The starting design is an 86-residue minibinder that sits against a strand and neighbouring loops of a glyoxalase from Actinomycetes. Both the structures and the verdicts on binding below come from computation, and no affinity has been measured.

Target sequence: MHISQTAVSLNVPDVTASAEFACRHFGFVEQMAADGFVSLGHPTAGVNVTFLRTGLPSFRPVEIAGSAGQGLLLAFVVEGLDAEFERIRAAGARVVTEPETEPWGERYCQFEDPNGLVWQLVEWVQTPPQS

Starting design: GLRLDAEKISSEYDEDTNRVYETYLIHIYDPDDDDPDNDYYALADVVYDADDLSDYSMSVELLGSDGDGGEKYLPNLAMPMLAVLQ

The binder's first strand pairs with the target's strand at Gln31 to Ala34, through backbone hydrogen bonds from Leu2 and Leu4. Binder residues Leu53, Ser54 and Tyr56 meet the target loop from Pro57 to Arg60. The binder's helix lays Met79 and Pro80 against the target's Phe37, and Leu82 against its Ser58. Each candidate is built on the template, meaning the best design so far, and all mutations are in the binder.

The first candidate is L2G/L53Y/D55Q. Leu2 pairs with the target's Gln31 and Ala33 and packs on Met32, while the loop residues Leu53 and Asp55 rest on Pro57 and graze Arg60, respectively. With these mutations, the modelled complex seems far more loosely bound. No reliable pose emerges. Glycine may make the pairing strand too flexible, though either loop mutation could also be responsible.

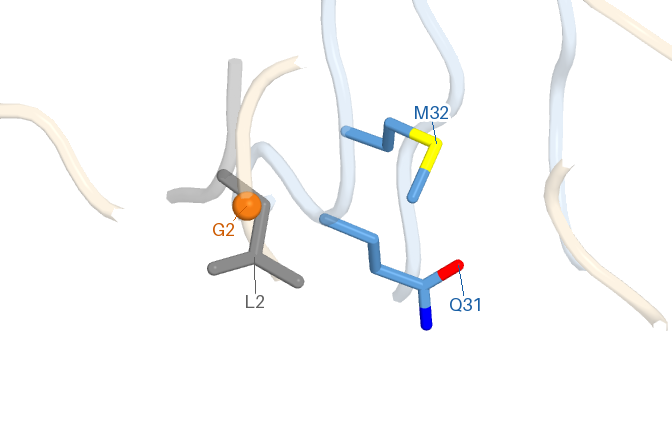
L2G, overlaid on the template's pose near the target's Gln31 and Met32, with the old side chain gray, the new one orange and target residues blue. Dashes in these pictures mark polar contacts in a single prediction; a bond that most other predictions lack is treated as absent in the text.

R3Q replaces an arginine in the first strand that lies against the target's Ala34. Where it is made, the binder's predicted affinity falls steeply. The model cannot place the binder with confidence. One small contact hardly explains this, but the target's acidic Glu30 and Asp35 flank this stretch, so the positive charge may matter.

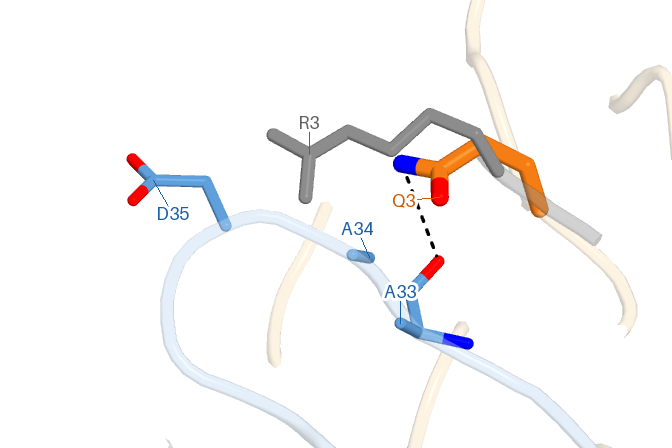
R3Q beside the target's Ala33, Ala34 and Asp35.

G1T adds a side chain at the N-terminus, where Gly1 only brushes the target's Glu30 and Gln31. Compared with the template, it is predicted to reduce affinity greatly. The binding pose becomes uncertain. Such faint contacts give little explanation, although a branched residue might crowd the start of the strand pairing.

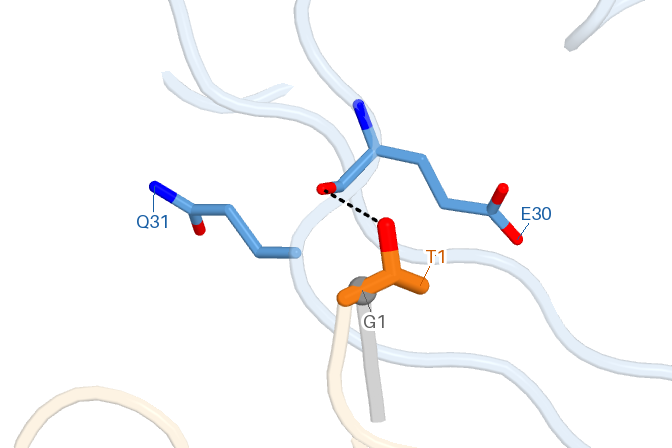
G1T beside the target's Glu30 and Gln31.

Y73F removes the hydroxyl from a helix tyrosine that has only glancing contact with the target's Met32. Introduced into the template, it produces no net change in computed binding. Phe73 touches Met32 just as lightly, and the binder's Tyr56 picks up a contact with Arg60. The hydroxyl appears to contribute little, and the template is unchanged.

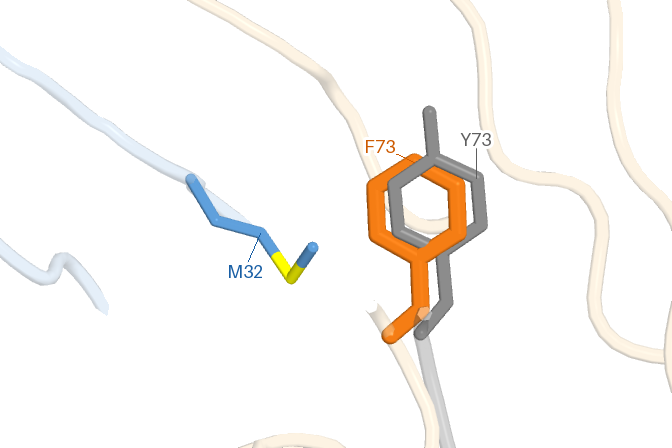
Y73F with the target's Met32.

Y56H/P80A changes a strand residue that packs on the target's Ser58 and a helix residue that packs on Phe37. With this pair, the modelled complex seems more tightly bound. Both contacts survive, and His56 adds a backbone hydrogen bond to Arg60. The binder's Ile28 and Tyr73 now pack on Met32 and its Asn76 on Phe37, while Ser54 loses its packing on Ser58. Alanine restores the backbone NH that proline lacks and may let the helix settle closer, but the two mutations cannot be credited separately. This candidate becomes the template.

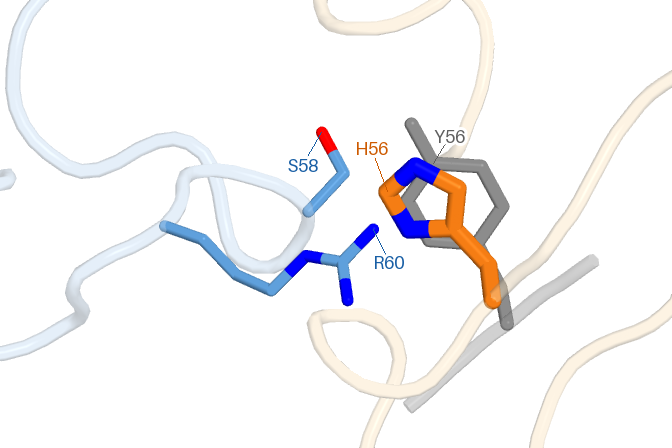
Y56H with the target's Ser58 and Arg60.

N76D alters a helix asparagine that hydrogen-bonds to the target's Gln31 and Ser39 and packs on Met32 and Phe37. Here the binder's predicted affinity climbs. Asp76 keeps the packing and the Ser39 bond, though the Gln31 bond is not seen in this model. A carboxylate of nearly the same shape may accept a stronger hydrogen bond from the serine hydroxyl. N76D is carried forward.

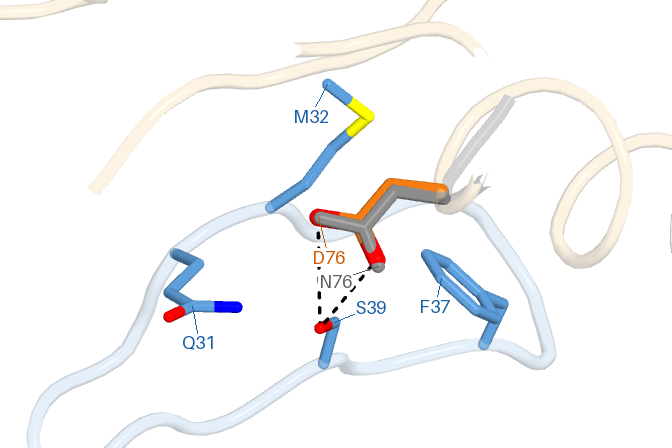
N76D among the target's Gln31, Met32, Phe37 and Ser39.

L4Q acts on the first strand, where Leu4 packs on the target's Met32 and Ala34 and pairs with the backbone of Ala33. Against the template, it is predicted to weaken binding severely. No dependable pose is found. A polar amide probably fits poorly against these nonpolar side chains, which offer it little to hydrogen-bond with.

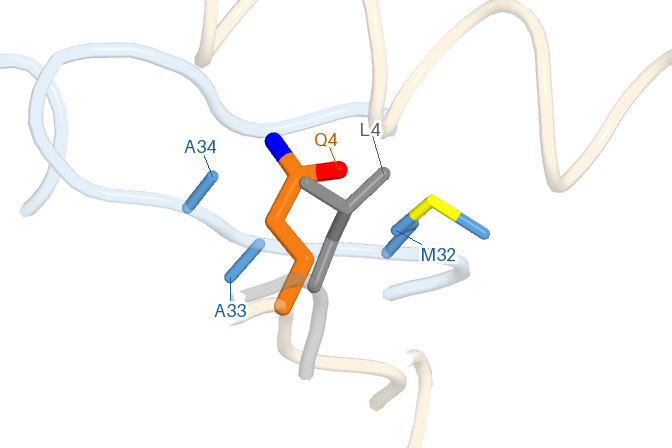
L4Q, overlaid on the template's pose, with the target's Met32, Ala33 and Ala34.

H56Y/D76F restores tyrosine where His56 packs on the target's Ser58, and replaces the aspartate that bonds to Ser39 and lies against Met32 and Phe37. Together they produce a large loss in computed binding. The binder has no well-defined placement. Since earlier designs dock with Tyr56, suspicion falls on Phe76, which is bulky and cannot make the side-chain bond to Ser39.

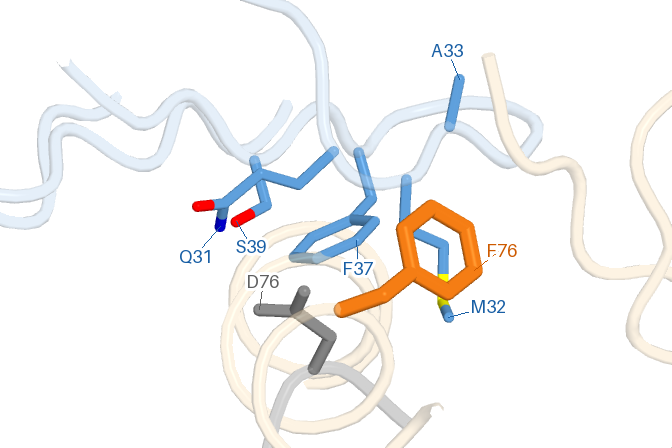
D76F, overlaid on the template's pose, with the target's Gln31, Met32, Ala33, Phe37 and Ser39.

R3E/D55N reverses the charge of Arg3, which packs on the target's Ala34, and neutralizes Asp55, which has no lasting target contact. With these mutations, the modelled complex seems much more loosely bound. Its arrangement is unresolved. As with R3Q, losing the arginine is a plausible cause, and glutamate could also be repelled by the target's acidic residues. D55N is not tested alone.

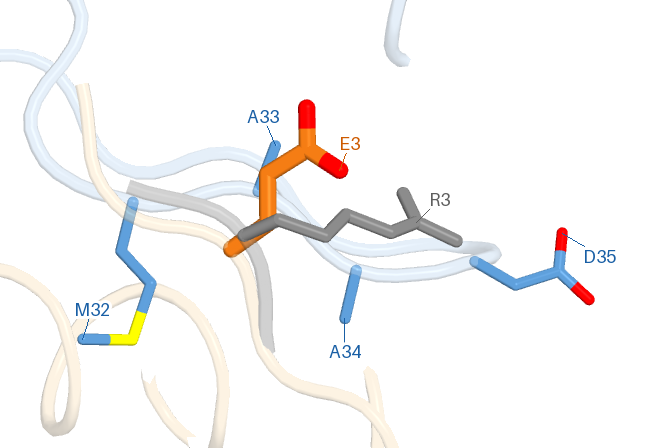
R3E, overlaid on the template's pose, with the target's Met32, Ala33, Ala34 and Asp35.

L4I/L53I swaps two leucines for their isomer. Leu4 sits on the target's Met32 and Ala34, and Leu53 now touches both Pro57 and Ser58. Where both swaps are made, predicted affinity drops sharply. Ile4 keeps the packing and strand pairing, but Ile53 reaches only Pro57. The binder's Ile28 leaves Met32 as Leu2 packs on it, and Arg3 gains contact with Ala33 and a salt bridge to Glu30. Branching near the backbone may shift the strand, though the contacts do not account for so large a loss.

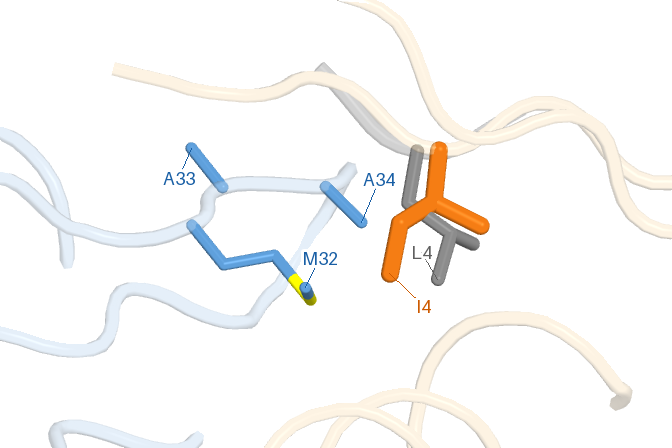
L4I with the target's Met32, Ala33 and Ala34.

L53A/Y73M shortens the leucine on the target's Pro57 and Ser58 and replaces the tyrosine on Met32. Relative to the template, the pair is predicted to cut affinity heavily. Met73 still packs on Met32, but Ala53 makes no stable contact, and neighbouring Ser54 loses its backbone bond to Pro57. The binder's Leu4 and Ile28 also leave Met32, while Arg3 gains Glu30 and Ala33, and Met79 gains Leu52. Alanine is probably too short to hold the loops together, although Y73M may share the blame.

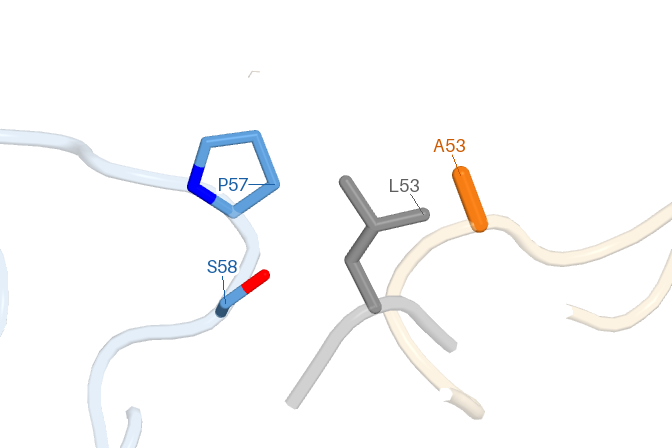
L53A with the target's Pro57 and Ser58.

I28L/L53I/G67A changes a second-strand residue on the target's Met32, the leucine on Pro57 and Ser58, and a loop glycine with no steady target contact. Introduced into the template, the trio produces a gain in computed binding. Leu28 and Ile53 keep their predecessors' contacts, and Ala67 stays clear of the target. The binder's Ser54 regains Ser58, and its Leu82 reaches Leu52. A subtly better fit is likely, with no single mutation isolated. Ile53 is acceptable here, which points toward L4I as the trouble in the earlier pair. This candidate is the new template.

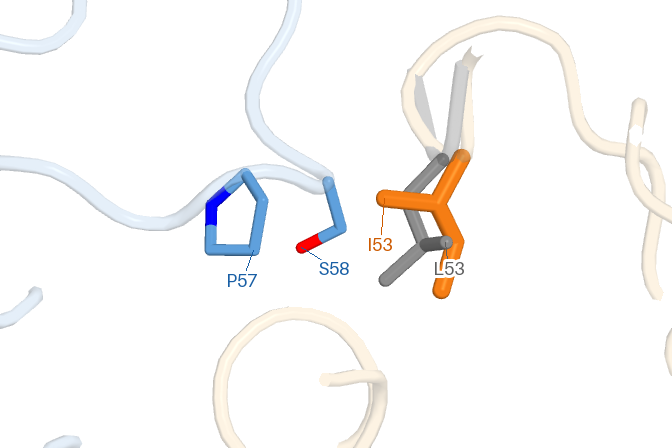
L53I with the target's Pro57 and Ser58.

L82F/A83N enlarges two helix residues. Leu82 packs on the target's Leu52 and Ser58, with a backbone bond to the latter, and Ala83 lies on Gly36. With both mutations, the modelled complex seems far less tightly bound. Yet Phe82 adds the target's Phe59, and Asn83 hydrogen-bonds to the target's Arg53 and Asp35 backbone. Elsewhere, the binder's Leu85 bonds to Ser58, Ser54 stops packing on Arg60, and Arg3 trades Ala34 for Ala33 and Glu30. The added bulk may displace the binder, outweighing the new contacts.

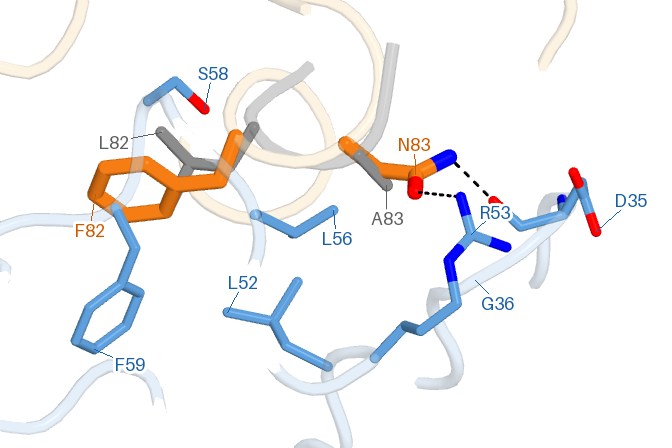
L82F/A83N with the target's Asp35, Gly36, Leu52, Arg53, Leu56, Ser58 and Phe59.

A78H changes a helix alanine that makes no consistent contact with the target. Where it is made, predicted affinity is preserved. His78 also stays out of the interface, which probably explains the tolerance. The binder's Leu77 gains Met32, while Leu82 stops packing on Leu52 and Ser58. The template stands.

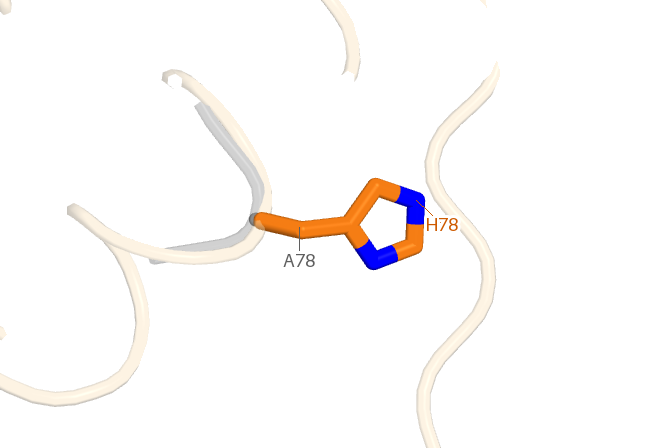
A78H, with no target residue near enough to be drawn.

I53Y/M79W/L82S alters the isoleucine on the target's Pro57 and Ser58, the methionine on Phe37, and the leucine on Leu52 and Ser58. Compared with the template, it is predicted to lower affinity drastically. No convincing pose remains. The two large rings may crowd the interface while serine removes nonpolar packing, but their effects cannot be separated.

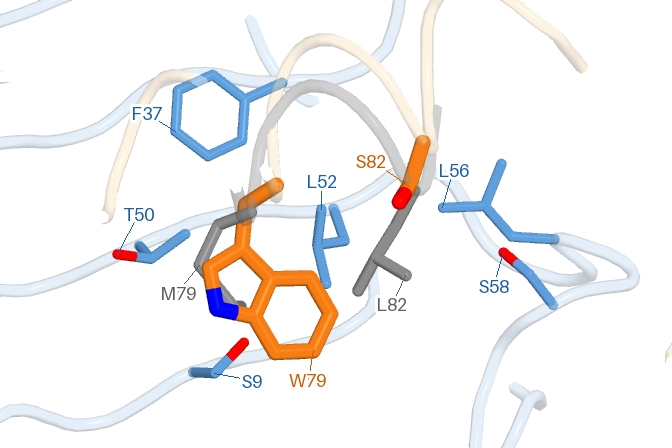
M79W/L82S, overlaid on the template's pose, with the target's Ser9, Phe37, Thr50, Leu52, Leu56 and Ser58.

L4A/L77M trims the leucine on the target's Met32 and Ala34 and replaces a helix leucine that just grazes Met32. In the template, it produces no net change in computed binding. Ala4 loses Ala34 but retains Met32 and the Ala33 pairing, and Met77 now packs on Met32. The binder's Ala83 gains Leu56, while Leu82 loses its packing on Ser58. A small nonpolar residue seems workable at position 4, perhaps with compensation from Met77. Neither mutation is kept.

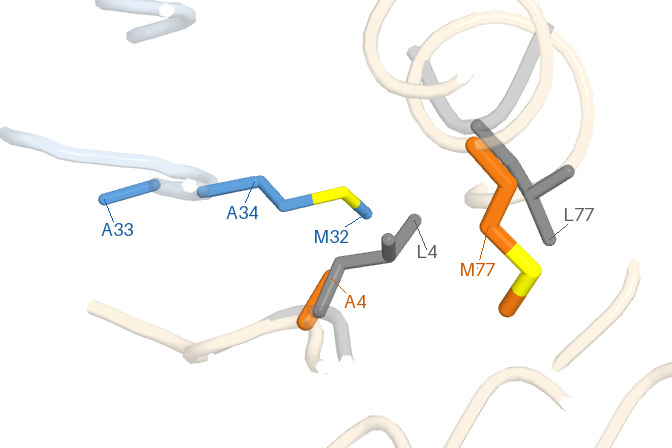
L4A/L77M with the target's Met32, Ala33 and Ala34.

The best design overall carries I28L/L53I/Y56H/G67A/N76D/P80A. It has a confidently modelled interface and is predicted to bind far better than the starting design.

Final design: GLRLDAEKISSEYDEDTNRVYETYLIHLYDPDDDDPDNDYYALADVVYDADDISDHSMSVELLGSDADGGEKYLPDLAMAMLAVLQ

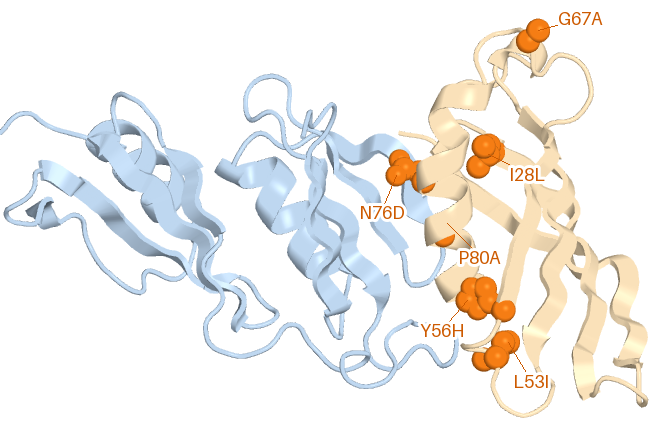
The final complex, with the target pale blue, the binder pale orange and side chains that differ from the start as orange spheres.

For this target, the predictions favor an intact strand pairing with its Gln31 to Ala34, using the binder's Gly1, Leu2, Arg3 and Leu4. At position 4, alanine is tolerated alongside Met77, whereas glutamine and probably isoleucine are best avoided. The target's Met32 and Phe37 suit nonpolar cover from the binder's Leu28, Tyr73, Met79 and Ala80. Between them, position 76 favors a compact hydrogen-bond acceptor: Asp76 bonds to both Ser39 and Gln31 in the final model.

Along the target's Pro57 to Arg60 loop, the predictions favor leucine or isoleucine at binder position 53, backbone hydrogen bonds involving Ser54 and His56, and leucine at 82. Candidates with large aromatic residues at 53, 76, 79 or 82 all fare much worse, though always in combination with other mutations. Extra contacts alone are no sign of tighter predicted binding here, and the gains come from modest changes that preserve the existing fit.